# A minibinder against HET-E-1

The starting design is a 71-residue, three-helix minibinder lying against vegetative incompatibility protein HET-E-1 from Sordariomycetes, possibly one domain of that protein.

Target sequence: MRLINVNTGSLETFFANIPPYAILSHTWGSDAEEVSYQDIQGGSTSKQGLGKLKFDGCCKQAKDDGYQYAWIDTCCIDNTNSVEVGEAINSMYRWYKEAAICYAFLSDASSGIETTFRKSRWFTRGWTLQELLAPVKLNFYDKDWQFLNSRTKCQAGFVPSDGIS

Starting design: DEVEAMLMIFAIKSMIRTLLKHMGIYSDEQIRAYLKRVDKRLRKMNIEELEQEIQRVIQISNEYLRRKANQ

Backbone model:
Amino acid sequence: MRLINVNTGSLETFFANIPPYAILSHTWGSDAEEVSYQDIQGGSTSKQGLGKLKFDGCCKQAKDDGYQYAWIDTCCIDNTNSVEVGEAINSMYRWYKEAAICYAFLSDASSGIETTFRKSRWFTRGWTLQELLAPVKLNFYDKDWQFLNSRTKCQAGFVPSDGIS
Amino acid sequence: DEVEAMLMIFAIKSMIRTLLKHMGIYSDEQIRAYLKRVDKRLRKMNIEELEQEIQRVIQISNEYLRRKANQ
Repeated sequence: MRLINVNTGSLETFFANIPPYAILSHTWGSDAEEVSYQDIQGGSTSKQGLGKLKFDGCCKQAKDDGYQYAWIDTCCIDNTNSVEVGEAINSMYRWYKEAAICYAFLSDASSGIETTFRKSRWFTRGWTLQELLAPVKLNFYDKDWQFLNSRTKCQAGFVPSDGIS
Repeated sequence: DEVEAMLMIFAIKSMIRTLLKHMGIYSDEQIRAYLKRVDKRLRKMNIEELEQEIQRVIQISNEYLRRKANQ
């Protein structure tokens, strides 16, 4: 499995003992916009706009959350290598499932109204203790990397970080 | 279950996009339009249907890549 080191922006390969990592869910732009495997191997991209915003923001969010690694499909898969593409496709659901957290980047969302609505709803929702203790597994972000919402998997008893349902 | 379903949908879309980009015959616009249709279809599926879709995409991808191994 290839991961982005969020502190260096470089790629590192792991064959066993996969470290904790964040995984990005996003909508794909054009090749001119997206940060690719080739862009990173070429010594960081001069690309600008949404693709760079997604890459830099994903790395920063993962670092702020205490992770050293992140996975982004456009960056971590050499799409010119058919063996690697085949292995990635066979493993991709496991990689989403086993990630410490998933960041869902919503490029068409706006943050201001959603943030205010989110705060109001938290205090009126009838939480169970199990829900409050549930681990955060999925966070949603707008086009400016502003937090919108989270989802938890209530198996281990984790507190939902923001409580928007 | 909601989180699991969302992670399945994210993985399926990334698998399909990865395969179509590797094939190299479709434009980014064609791929984006197709993935929007895929997303709508997947969001109507339950967990069991999503698991079957994961296996179907894996099987189709493996068959294609195996055939291309003799390029």

The binder's first helix makes most of the contacts, running from the target's Arg151 past Tyr96, Met92 and Trp28 to Val85. The second helix touches the target's Trp28 loop, and the third lies along its Ile89, Asn90 and Tyr93. All structures and binding outcomes here come from computer models of the complex and are not measurements. Each round mutates the best design so far and is compared with it.

## The first helix and its neighbors

Round 1. What does Glu2Trp + Ala11Gly + Arg17Tyr + His22Gln do?

Prediction: The variant is expected to be a much weaker binder, with no reliable pose. The original residues form a salt bridge with the target's Arg151 (Glu2), rest on its Tyr93 and Tyr96 (Ala11), lie against its Trp28 (Arg17) and hydrogen-bond to its Asn79 backbone (His22). The loss cannot be assigned to any one mutation.

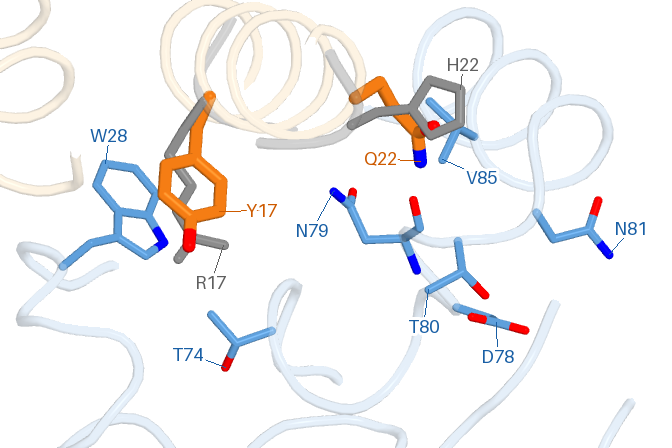
His22Gln and Arg17Tyr, overlaid on the earlier pose near target Trp28, Thr74 and Asn79, with old side chains gray, new ones orange and target residues blue. The close-ups each come from a single predicted structure, whose polar contacts are dashed; the discussion ignores those that don't recur across predictions.

Round 2. How does Ala11Lys fare?

Prediction: It is predicted to diminish binding sharply, and the model cannot place the binder with confidence. Ala11 fits its methyl group against the target's Tyr93 and Tyr96, probably leaving no room for a long, charged lysine.

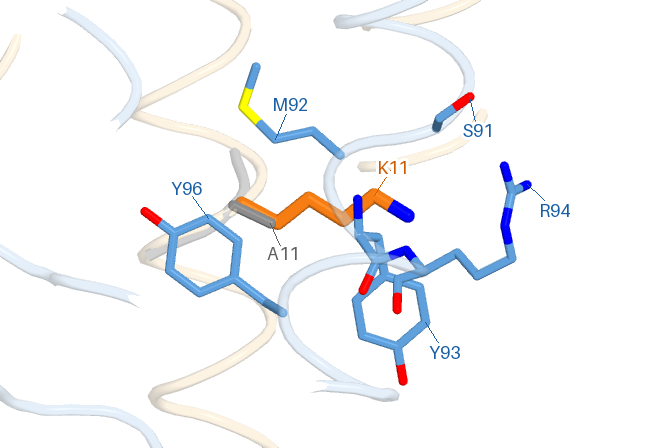
Ala11Lys, overlaid on the earlier pose beside target Met92, Tyr93 and Tyr96.

Round 3. What happens with Met15Phe?

Prediction: The design ranks far lower and has no dependable pose. Met15 nestles among the target's Ile89, Met92 and Tyr93. Phenylalanine is also hydrophobic, so the likely trouble is shape: a rigid ring cannot bend as methionine does.

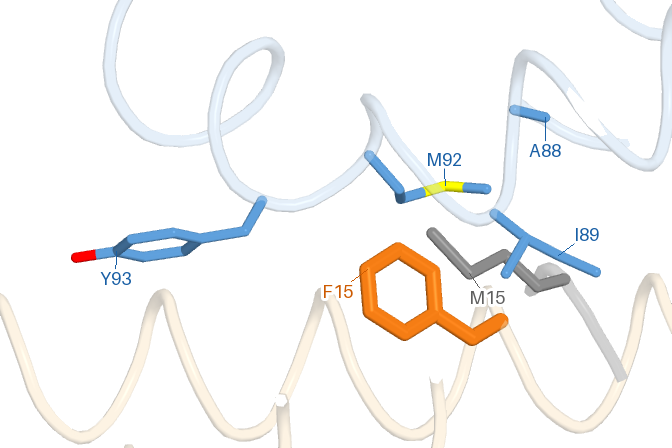
Met15Phe among target Ile89, Met92 and Tyr93.

Round 4. What about Ser14Glu?

Prediction: This variant is predicted to bind much more weakly, again without a convincing pose. Ser14 touches the target's Trp28 and Met92 and hydrogen-bonds to its Asp73. Glutamate would plausibly crowd the site and bring a negative charge up against that aspartate.

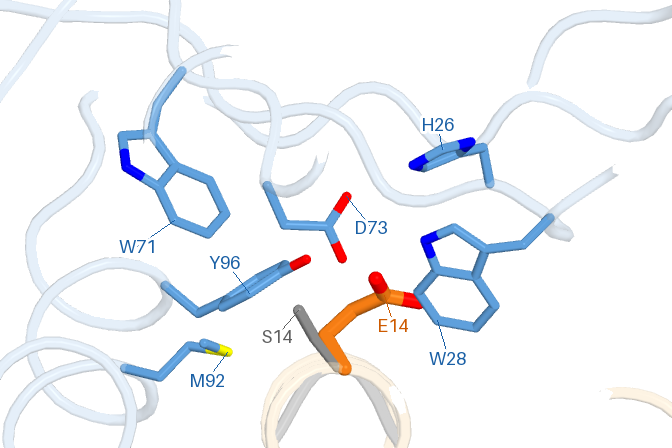
Ser14Glu, overlaid on the earlier pose near target Trp28, Asp73 and Met92.

Round 5. How does Ser14Phe + Ile58Gln compare?

Prediction: The pair ranks lower. Phe14 gives up the hydrogen bond to the target's Asp73 and spreads onto its Ser25, His26 and Tyr96. Gln58 still touches the target's Ile89 and Asn90, adding hydrogen bonds to their backbone. The binder's Ala11 and Lys13 lose contact with target Tyr96 and Trp28, respectively, so the ring may be displacing its neighbors, although neither mutation is tested alone.

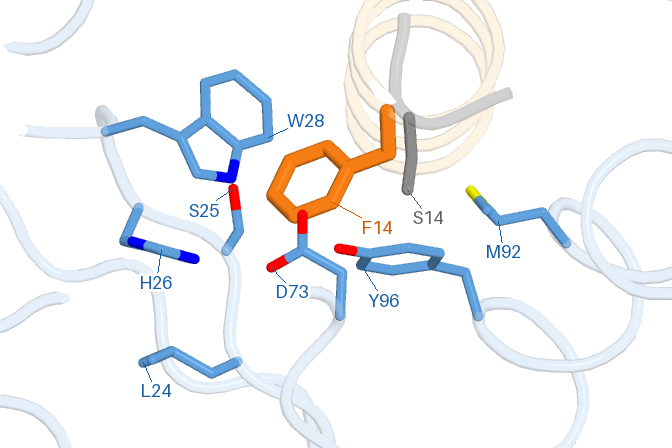
Ser14Phe amid target His26, Trp28, Asp73 and Tyr96.

Round 6. What follows from Leu7Ser + Met8Asp?

Prediction: A far weaker binder is expected, and no trustworthy pose emerges. Leu7 covers the target's Tyr96 and Cys102, and Met8 leans on its Tyr93. Short, polar replacements probably leave this hydrophobic surface poorly covered.

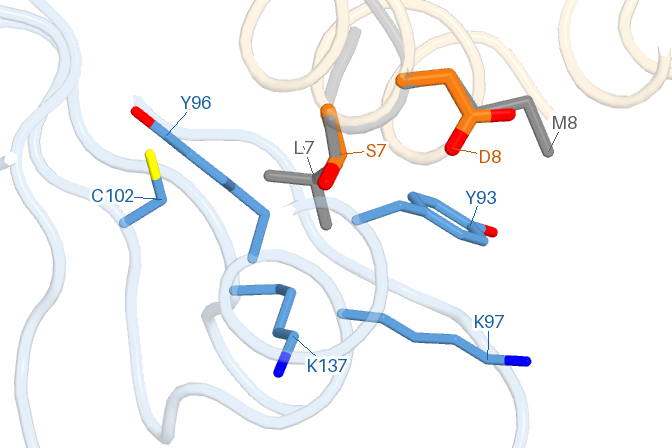
Leu7Ser and Met8Asp, overlaid on the earlier pose near target Tyr93, Tyr96 and Cys102.

## The supporting helices and the target's Tyr93 and Trp28

Round 7. What does Ile54Met do in the third helix?

Prediction: It is predicted to boost binding and is carried forward. Both side chains rest on the target's Tyr93, though unbranched methionine may fit the ring more easily. The binder's Ala11 gains contact with target Met92, while its Met15 and Ile58 lose some packing, so the contacts only partly explain the gain.

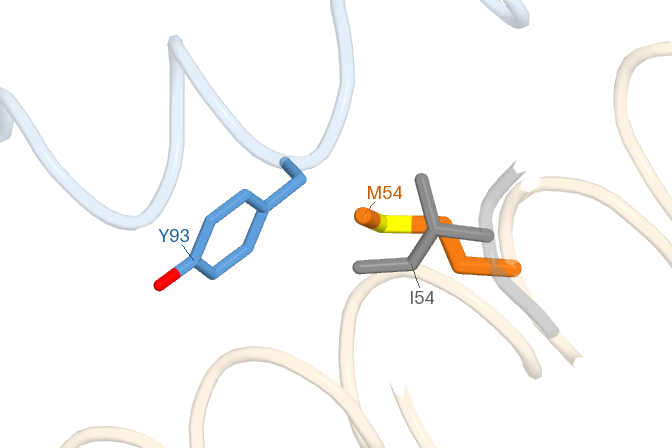
Ile54Met beside target Tyr93.

Round 8. And Asp39Gln, in the second helix?

Prediction: The design ranks far lower. Neither side chain touches the target consistently, and the only contact lost is between the binder's distant Val3 and the target's Lys137. The contacts do not account for so large a drop.

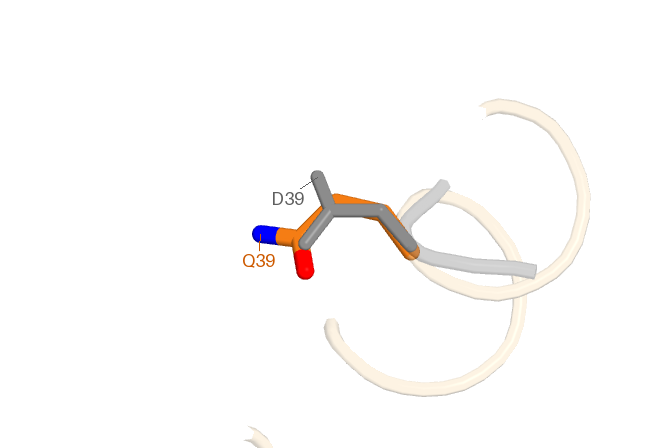
Asp39Gln, with no target residue near enough to draw.

Round 9. How does Arg17Tyr + Arg43Met fare?

Prediction: This variant is predicted to bind more tightly and becomes the best design so far. Tyr17 keeps arginine's contact with the target's Trp28 and also reaches its Thr74, while position 43 has no lasting target contact before or after. An aromatic ring against tryptophan is a plausible reason, but either mutation could contribute. Arg17Tyr also appears in round 1, a reminder that a group's outcome says little about each member.

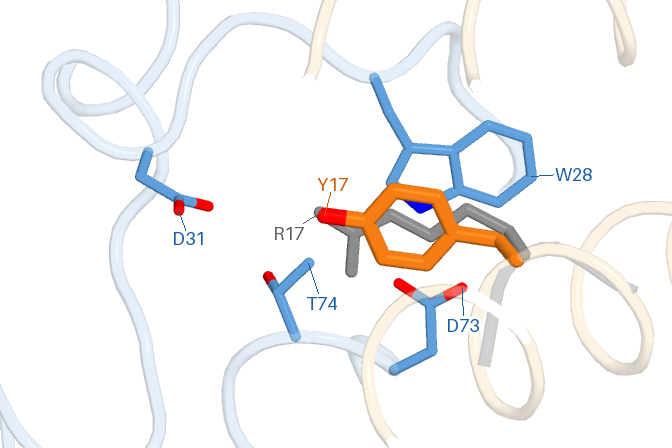
Arg17Tyr next to target Trp28 and Thr74.

Round 10. What happens with Met8Tyr + Tyr17Gly?

Prediction: The pair is predicted to diminish binding greatly. Tyr8 stays on the target's Tyr93, but Gly17 loses its hold on target Thr74 and only grazes Trp28. The binder's Glu4, Leu7 and Ala11 also lose contacts. Glycine removes packing and tends to loosen a helix, making it a likely cause, though Tyr8 may share responsibility.

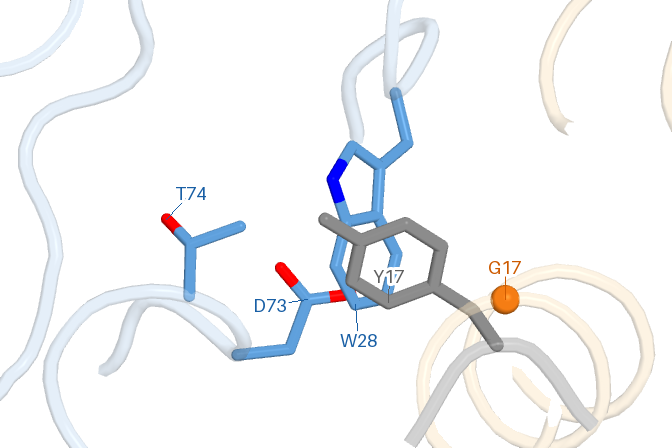
Tyr17Gly near target Trp28, Asp73 and Thr74.

Round 11. What about Gln30Glu?

Prediction: It ranks about the same and is not adopted in this round. Neither side chain in this second-helix position stays in contact with the target, which fits the indifference to added charge.

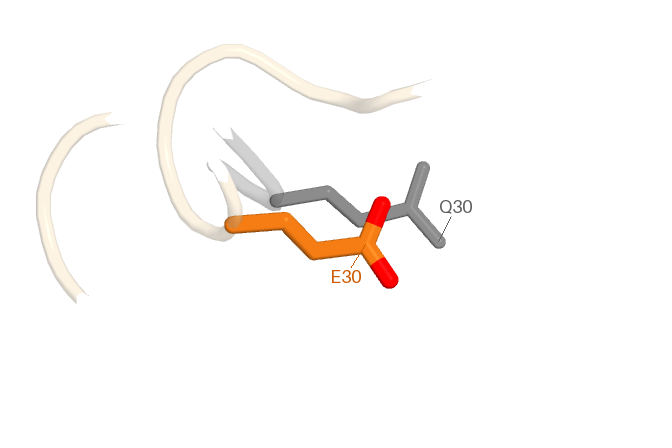
Gln30Glu, with no target residue within drawing range.

## The rim and center of the interface

Round 12. How does Lys21Glu + Leu65Lys compare?

Prediction: It is expected to be a much weaker binder, and its placement is uncertain. Lys21 forms a salt bridge with the target's Asp31, which glutamate would likely repel. Lys65 would put a charge where leucine covers the target's Val85. Either could be costly.

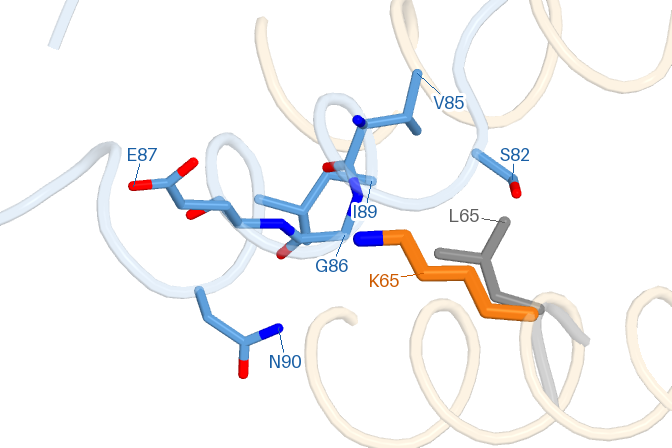
Leu65Lys, overlaid on the earlier pose near target Ser82, Val85 and Ile89.

Round 13. What does Lys13Arg + Gln30Glu + Lys44Arg + Ile58Lys do?

Prediction: The design is expected to be a stronger binder, and all four mutations are kept. Arg13 retains lysine's contact with the target's Trp28, reaches its Ile113 and hydrogen-bonds to its His26 backbone. Ile58 by now only brushes the target, whereas Lys58 lies against its Asn90 and bonds to that residue's backbone. Positions 30 and 44 make no consistent contact. Long hydrogen-bond donors reaching backbone oxygens may explain the gain, though their separate effects are unknown.

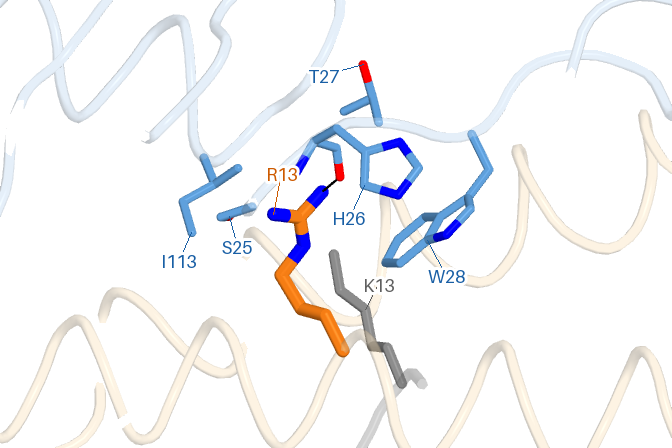
Lys13Arg beside target His26, Trp28 and Ile113.

Round 14. What follows from Leu7Met + Lys40Met + Lys58Ala + Ser61Leu?

Prediction: It ranks far lower, and the binder shifts position. Met7 extends beyond the target's Tyr96 and Cys102 to Val136 and Leu138, and Leu61 stays on its Ile89. However, Ala58 loses the bond to target Asn90, and Met40 gives up a faint contact with target Gly112. The lost bond and the shift may outweigh the added packing.

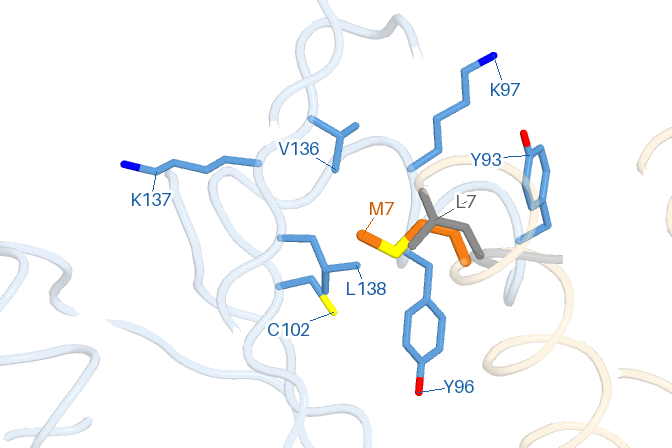
Leu7Met near target Tyr96, Cys102, Val136 and Leu138.

Round 15. How does Glu2Asp fare?

Prediction: The variant is predicted to bind far more weakly. In the best design so far, Glu2 rests on the target's Trp122 and forms a salt bridge with its Arg125. Asp2 still touches Trp122 and gains a hydrogen bond to it, but the salt bridge disappears, presumably because aspartate is one carbon shorter.

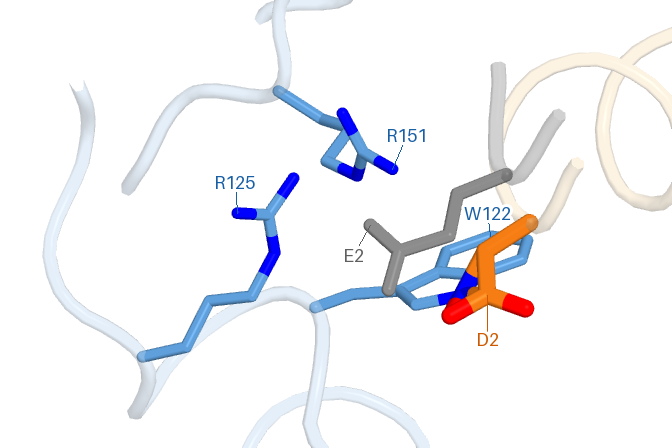
Glu2Asp near target Trp122, Arg125 and Arg151.

Round 16. What happens with Ser14Ala?

Prediction: Binding is expected to be essentially unchanged, and serine stays. Ala14 loses the hydrogen bond to the target's Asp73 but keeps contact with its Met92 and picks up its Trp28. Together with rounds 4 and 5, this suggests that small size matters more here than the hydroxyl group.

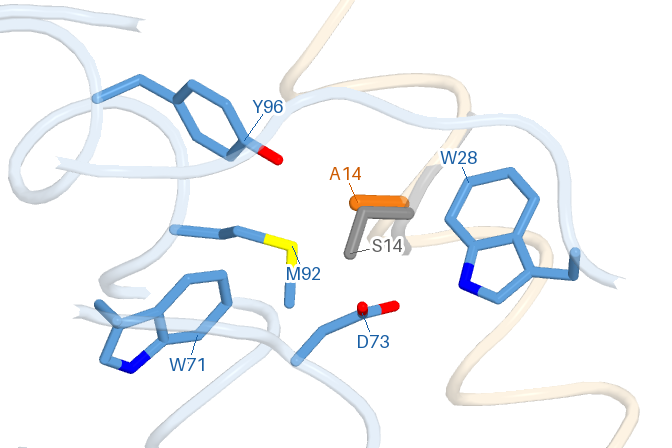
Ser14Ala among target Trp28, Asp73 and Met92.

## The interface as a whole

The best design overall comes from round 13 and carries Lys13Arg + Arg17Tyr + Gln30Glu + Arg43Met + Lys44Arg + Ile54Met + Ile58Lys. Its interface is modeled with confidence, and it is predicted to bind far more tightly than the starting design.

Final design: DEVEAMLMIFAIRSMIYTLLKHMGIYSDEEIRAYLKRVDKRLMRMNIEELEQEMQRVKQISNEYLRRKANQ

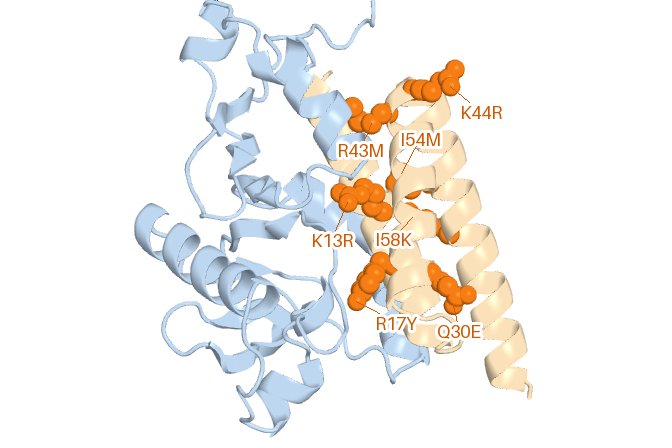
The final complex, with the target pale blue, the binder pale orange and side chains that differ from the start as orange spheres.

The predictions favor a close-fitting first helix, with small residues at binder positions 11 and 14 and hydrophobic Leu7, Met8, Phe10 and Met15 over the target's Ile89, Met92, Tyr93, Tyr96 and Cys102. Methionine at binder position 54 suits the target's Tyr93. With less certainty, since they arrive alongside other mutations, the favored designs have Arg13 and aromatic Tyr17 against the target's Trp28, and Lys58 reaching its Asn90 backbone.

At the edges, the predictions favor keeping the binder's Glu2 paired with target Arg125, Lys21 with target Asp31 and Leu65 on target Val85, and retaining Asp39 for reasons that remain unclear. They argue against bulk or charge at binder positions 11 and 14, a rigid ring at 15 and a shorter acid at 2, and more tentatively against glycine at 17 or short polar residues at 7 and 8.